# Tuning a minibinder for a YCII-related domain-containing protein

The target is an Actinomycetes YCII-related domain-containing protein, or possibly one domain of it: MEYMLFICTDSTAPTTEPTVHTIEEWVAETTDGGTRRHGDRLRPANAATTVKLRGGCLSVTAGPFAETTEWIAGYDVIECGDLDEAIEIASRHPMAQLGQIEIRPMWPIE

The starting design is a 92-residue minibinder: SLEEKEKMLRIYKIALPFLQMKLERIENGEYSFSFSPYMYGLIGEDNPERAERFKELANKEEPSKEDIEEFKKLLKEVIESFKKKIEEIKNQ

The two are predicted to dock like this:
Amino acid sequence: MEYMLFICTDSTAPTTEPTVHTIEEWVAETTDGGTRRHGDRLRPANAATTVKLRGGCLSVTAGPFAETTEWIAGYDVIECGDLDEAIEIASRHPMAQLGQIEIRPMWPIE
Amino acid sequence: SLEEKEKMLRIYKIALPFLQMKLERIENGEYSFSFSPYMYGLIGEDNPERAERFKELANKEEPSKEDIEEFKKLLKEVIESFKKKIEEIKNQ
């Protein structure tokens, strides 16, 4: 089953302790294990653009679709057996410590 | 080296809460017997036979009540082993 990992900021996260893995180590380990499909960093939320179409009216707004103090800084798509595995894999990502990670099961369009 | 010991300490300290969560979920009737390849490696570092037994249980399509109890027992053993490793590293 595929899971989306939203790699998010958390301004309340402590940053004083070393992480267990670097991002490069996590990426290498999960790639070598056949777990990681792909992923990348995203530019900050102030680089977002939101598009809506309502009654034939196009609206293009600078900024993310929802106002929040925390934002998505990156993503990874992983393949694993279940949510427990996804939690364990995410817990080793450095941003679990330095930020927060939202796990969402993928729902393929068939 | 000191850096290696500190990294191992952090590894076990991250793994331990995950294992405790997994035990709690199984005790509440929500069970999954699988681990990531990384976790099988960590579990089997000092006891390869236990890691193999976990894999055998995870391959069962319909685990019995006895299989669930064995999984819980093995999981408790790993939790205690990791707690001991944490204390050993701290006391070096």

The target site includes a helix bearing Asp84, Glu85, Ile87, Glu88, Ile89, Ser91 and Arg92, and the preceding loop with Asp82. Alongside lie the target's Pro18 to His21 loop and its helical Glu25 and Glu29.

All structures and binding outcomes here are computer predictions, not measurements. Each round mutates the reference, the best design so far. Residues below belong to the binder unless marked as the target's.

## Round 1

Problem: Is p.Phe35Lys predicted to hurt binding?

Solution: No, it is essentially neutral, and the reference stays. Either side chain at this loop position only grazes target Glu85. Contacts shift elsewhere without net benefit: for example, Lys22 gains a salt bridge to target Asp82, while Ser36 loses its hydrogen bond to target Glu88.

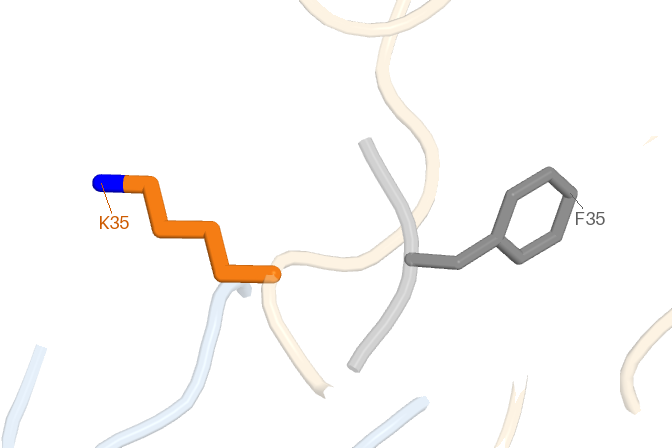
Close-up of p.Phe35Lys, with the old binder overlaid on the new pose, the old side chain gray and the new orange; target residues, blue in close-ups, are too distant to appear. Only one of the repeated predictions is pictured each time, with dashes for its possible hydrogen bonds; some don't hold up in repeat predictions, and the text doesn't count them.

## Round 2

Problem: Is predicted binding better, worse or tied for p.Phe18Tyr + p.Tyr38Asp?

Solution: Far worse. Phe18 in helix 1 rests against target Asp84 and Glu88, and Tyr38 in helix 2 against target His21, Glu29 and Arg92. The variant cannot be placed reliably. A buried hydroxyl at 18 or a lost ring at 38 could be responsible.

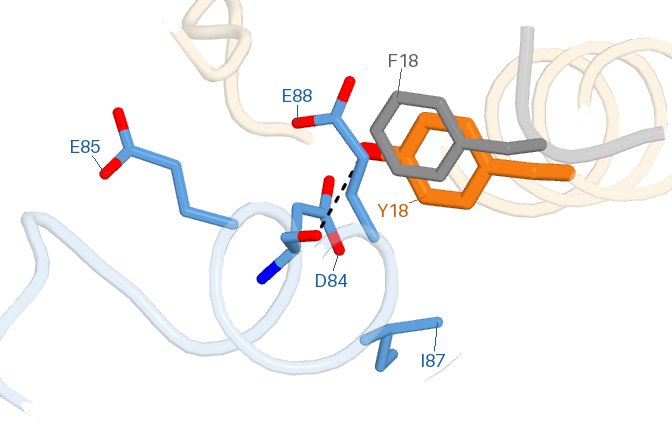
p.Phe18Tyr with target Asp84, Glu85, Ile87 and Glu88.

## Round 3

Problem: Following p.Lys7Asn + p.Arg10Trp + p.Ser34Lys, how does the binder compare with the reference?

Solution: It is predicted to bind far worse. In the reference, Lys7 forms a salt bridge with target Glu25, Arg10 leans on target Pro18, and loop residue Ser34 hydrogen-bonds to target Asp82 and Glu85. The new contacts are uncertain, and no single mutation can be blamed.

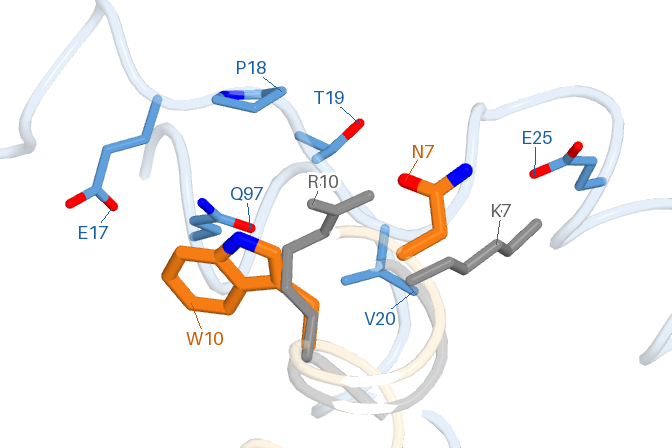
p.Lys7Asn + p.Arg10Trp near target Pro18, Val20 and Glu25.

## Round 4

Problem: Does p.Arg25Leu leave binding unchanged?

Solution: No, predicted binding falls sharply. Arg25 in helix 1 lies against target Asp84 and forms a salt bridge with it. Leucine cannot pair with a carboxylate, which may explain why no convincing complex emerges.

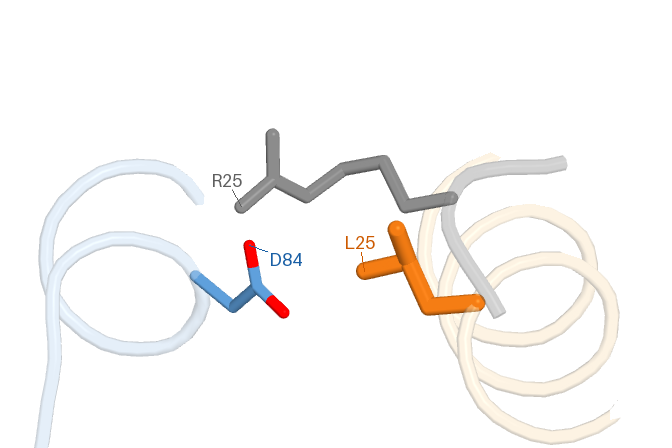
p.Arg25Leu beside target Asp84.

## Round 5

Problem: Would p.Arg10Lys + p.Ile14Arg + p.Ser32Asp hurt binding?

Solution: Yes, modelled binding suffers badly. Arg10 normally touches target Pro18, Ile14 meets target Val20 and Ser91, and Ser32 hydrogen-bonds to target Asp82. The variant's placement is unresolved. Aspartate facing aspartate could cause repulsion, though either helix 1 mutation may also contribute.

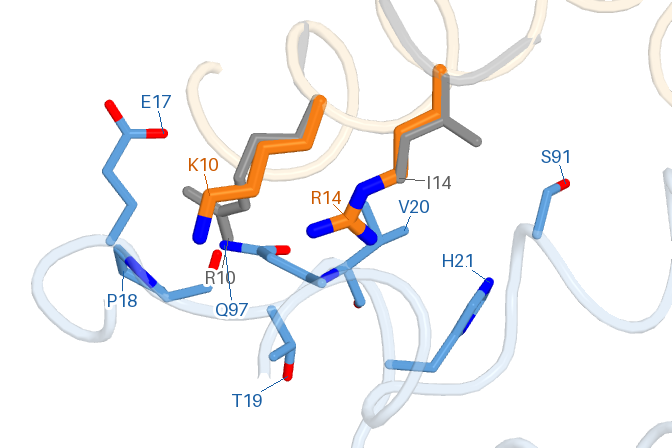
p.Arg10Lys + p.Ile14Arg, overlaid on the earlier pose, near target Pro18, Val20 and Ser91.

## Round 6

Problem: Which tag fits p.Arg10Glu + p.Arg25Leu + p.Ser36Asn: better, worse or tie?

Solution: Worse, by a wide predicted margin. Leu25 was already costly alone. Glu10 also adds negative charge facing an acidic site, and Asn36 replaces a serine that hydrogen-bonds to target Glu88 and touches target Ile89. Their shares are unknown, and no dependable structure shows the new contacts.

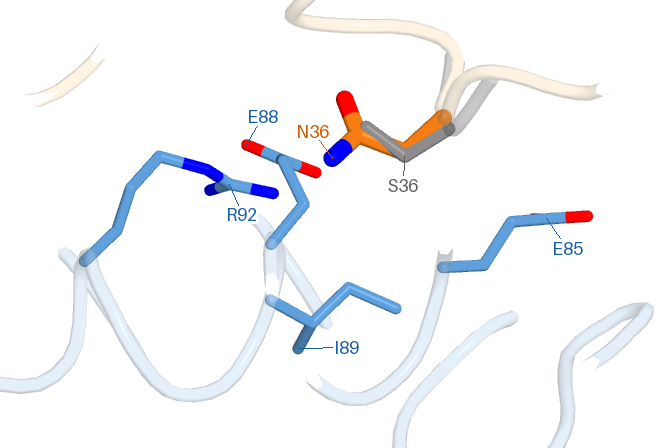
p.Ser36Asn, overlaid on the earlier pose, with target Glu85, Glu88, Ile89 and Arg92.

## Round 7

Problem: How does p.Tyr38Ser compare with the reference?

Solution: It is expected to bind worse. The tyrosine spans target His21, Glu29 and Arg92. Serine keeps a hydroxyl but is probably too small to cover that surface, although its actual position is uncertain.

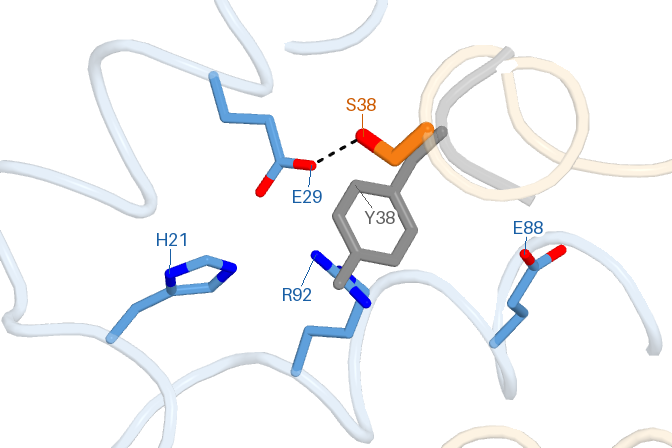
p.Tyr38Ser with target His21, Glu29, Glu88 and Arg92.

## Round 8

Problem: Is binding the same after p.Lys7Tyr?

Solution: No, computed binding goes down. Tyrosine cannot reproduce the salt bridge from Lys7 in helix 1 to target Glu25. The variant has no clear bound arrangement, but the missing charge is a plausible cause.

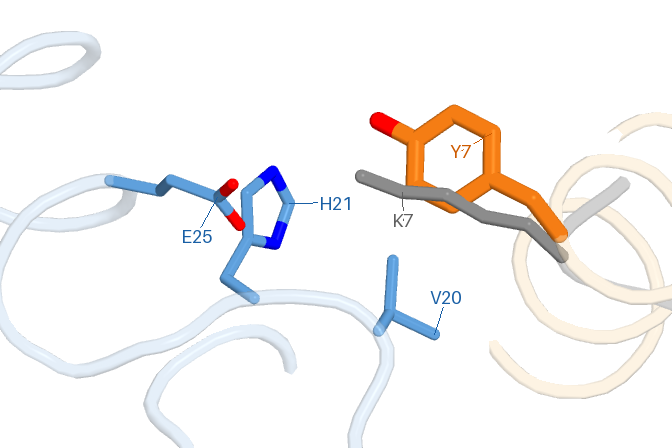
p.Lys7Tyr with target Val20, His21 and Glu25.

## Round 9

Problem: Before p.Lys7Asp + p.Phe18Tyr goes on an order sheet, is it expected to hurt binding?

Solution: Yes, severely. Asp7 could repel target Glu25, the lysine's former partner, while Tyr18 adds a hydroxyl to the ring lying against target Asp84 and Glu88. The resulting complex is unreliable, and the two effects cannot be separated.

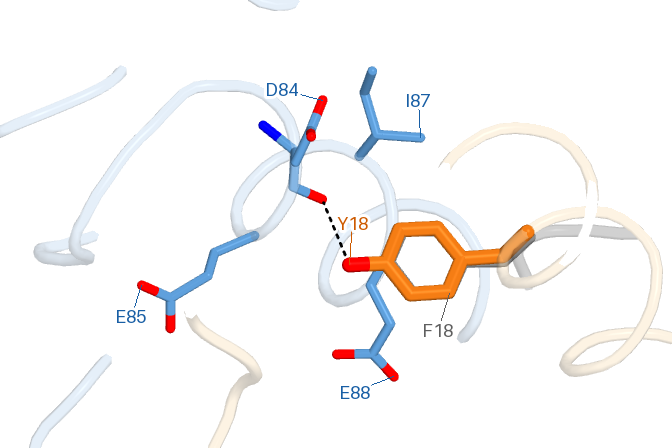
p.Phe18Tyr amid target Asp84, Glu85, Ile87 and Glu88.

## Round 10

Problem: Is p.Ile14Asn + p.Arg25Lys + p.Ser34Arg better, worse or tied?

Solution: Better in predicted binding, so all three enter the reference. Asn14 still touches target Val20 but no longer target Ser91. Lys25 preserves the salt bridge to target Asp84. Arg34 trades hydrogen bonds with target Asp82 and Glu85 for contact with target Gly81.

Elsewhere, Arg10 gains a hydrogen bond to the backbone of target Thr19, and Ser36 gains a backbone hydrogen bond with target Glu88 and a bond to target Arg92. These may outweigh packing lost by Ile11 and Met21, but the credit belongs to the set.

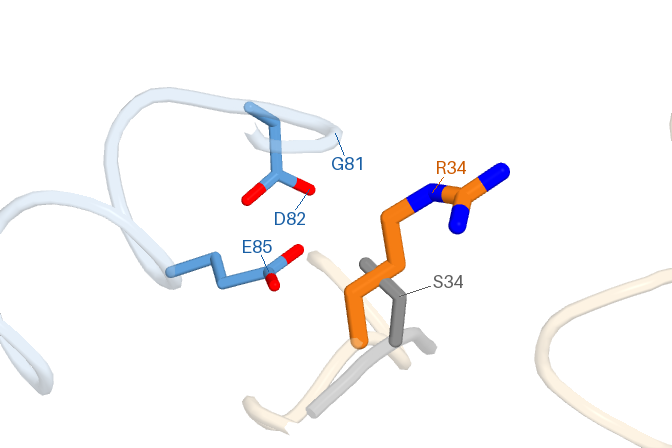
p.Ser34Arg with target Gly81, Asp82 and Glu85.

## Round 11

Problem: Following p.Ile11Glu, how does the binder compare with the reference?

Solution: It is predicted to bind comparably, and the mutation is not kept. Both side chains merely brush target Val20, suggesting that this helix 1 position is now peripheral.

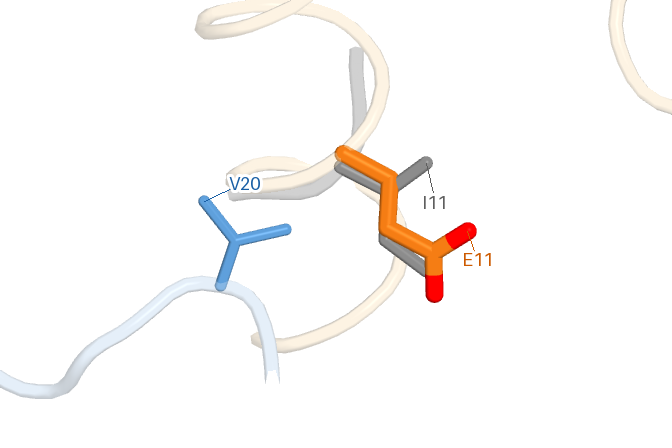
p.Ile11Glu beside target Val20.

## Round 12

Problem: Does p.Lys90Glu leave binding unchanged?

Solution: Yes, predicted binding is about the same, and the reference stands. Position 90 lies in helix 4, where neither residue makes lasting contact with the target.

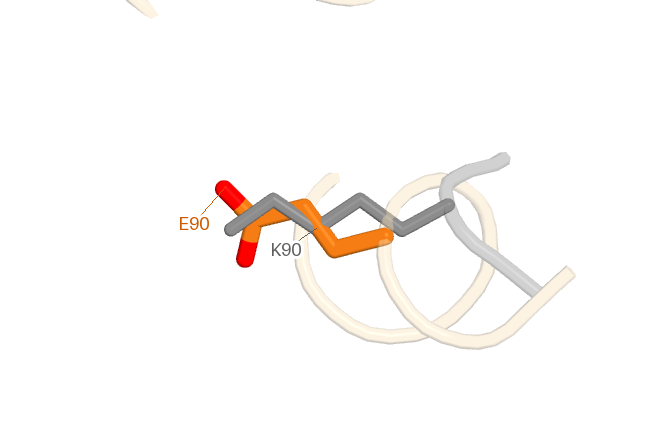
p.Lys90Glu, with no target residue close enough to draw.

## Round 13

Problem: Does p.Ile11Val + p.Ser36Lys hurt binding?

Solution: Yes, predicted binding suffers greatly. Ile11 hardly reaches target Val20, whereas Ser36 hydrogen-bonds to target Glu88 and Arg92 and nestles against target Ile89. Crowding by lysine is the likelier cause, though it is not tested alone and the variant's contacts are unresolved.

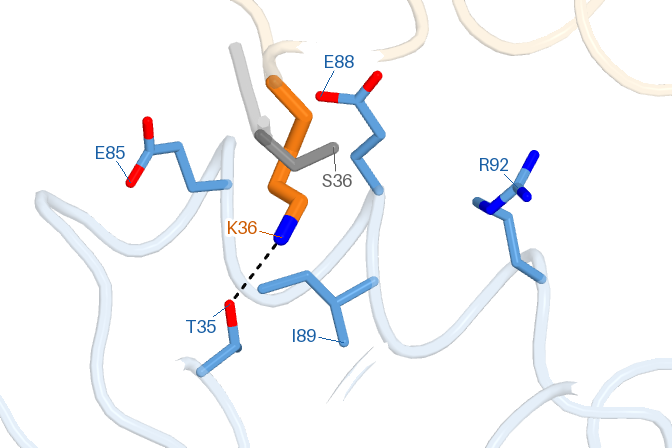
p.Ser36Lys among target Glu85, Glu88, Ile89 and Arg92.

## Round 14

Problem: Which tag fits p.Pro17Ala + p.Lys90Glu: better, worse or tie?

Solution: Better, by a large predicted margin, and both are carried forward. Neither position steadily contacts the target before or after, but Asn14 gains a hydrogen bond to target Ser91. Since Glu90 alone was neutral, Ala17 probably drives the gain, alone or with Glu90. Proline disrupts helical hydrogen bonding, so alanine may let helix 1 sit better.

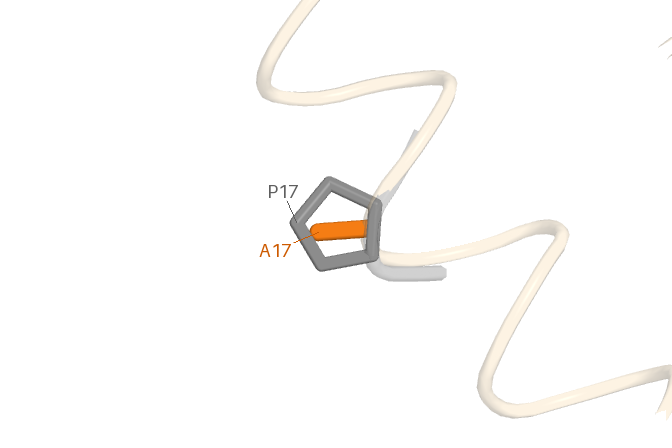
p.Pro17Ala, with no target residue in drawing range.

## Round 15

Problem: How does p.Tyr38Gln compare with the reference?

Solution: Its modelled binding is worse. Glutamine touches target Glu29 and hydrogen-bonds to that residue's backbone and to target Arg92, but loses contact with target His21. As with serine, polar groups seem a poor substitute for the ring's broad packing.

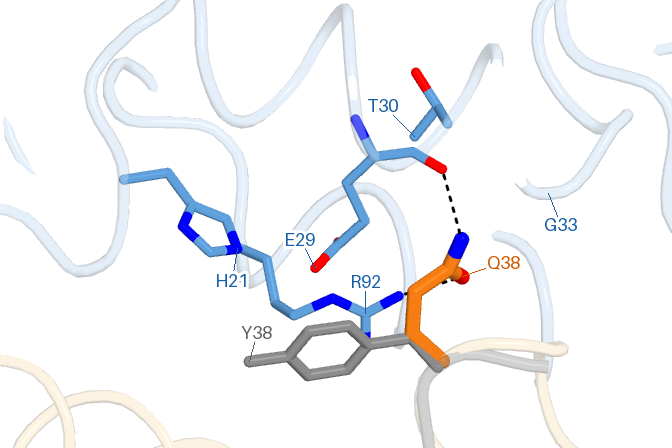
p.Tyr38Gln with target His21, Glu29, Gly33 and Arg92.

## Round 16

Problem: Is binding unchanged by p.Ile26Phe?

Solution: No, predicted binding goes up, and Phe26 joins the reference. Neither residue at this helix 1 position consistently touches the target, so the contacts do not explain the gain.

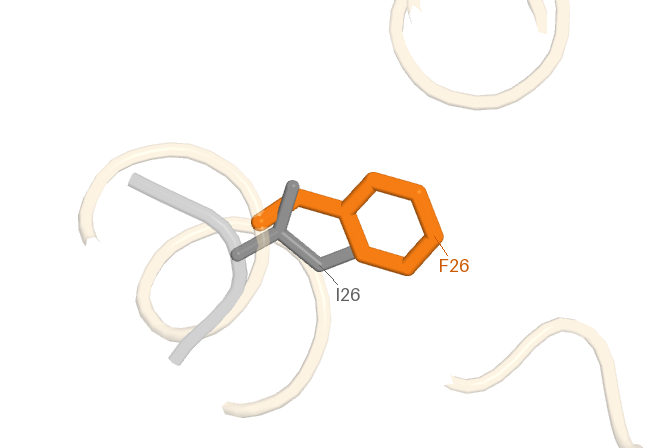
p.Ile26Phe, with no target residue near enough to show.

## Round 17

Problem: Is p.Lys22Gln expected to hurt binding?

Solution: Yes, greatly, so Lys22 stays. This helix 1 lysine forms a salt bridge with target Asp84. Glutamine is polar but uncharged and yields no trustworthy complex, suggesting that the charge itself matters.

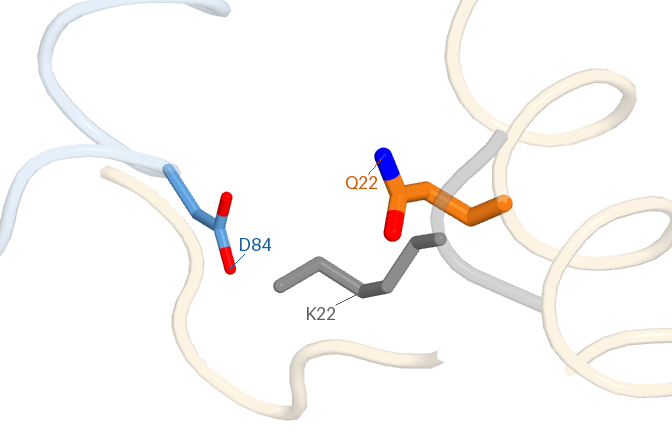
p.Lys22Gln beside target Asp84.

## What the target wants

The best design carries p.Ile14Asn + p.Pro17Ala + p.Arg25Lys + p.Ile26Phe + p.Ser34Arg + p.Lys90Glu and is predicted to bind far better than the start, with a confidently modelled interface: SLEEKEKMLRIYKNALAFLQMKLEKFENGEYSFRFSPYMYGLIGEDNPERAERFKELANKEEPSKEDIEEFKKLLKEVIESFKKKIEEIENQ

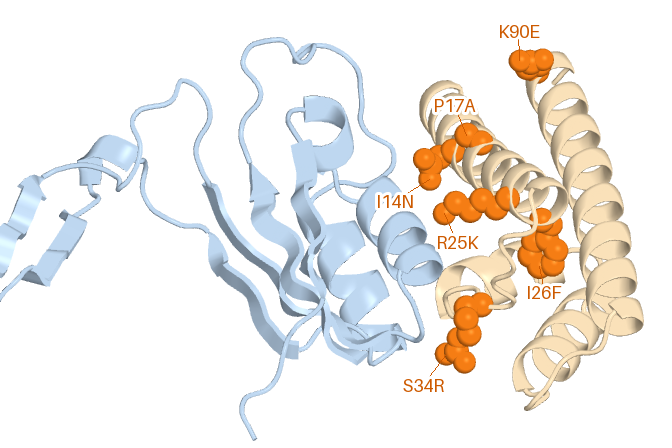
The final complex, with the target pale blue, the binder pale orange and side chains changed from the start as orange spheres.

The predictions favor positive side chains placed opposite the target's acids: Lys7 at target Glu25, and Lys22 and Lys25 at target Asp84. Arg34 ends up paired with target Glu85, though its contribution is not isolated.

They also favor aromatic packing, with Tyr38 across target His21, Glu29 and Arg92 and, on less direct evidence, Phe18 across target Asp84, Ile87 and Glu88. Compact polar residues supply hydrogen bonds: Asn14 to target Ser91, Ser32 to target Asp82, and Ser36 to target Glu88 and Arg92. Outside the contact surface, Phe26 and probably Ala17 are preferred.

The predictions argue against removing the charge at 7, 22 or 25 or the ring at 38 and, more tentatively, against enlarging Ser36 or adding a hydroxyl to Phe18.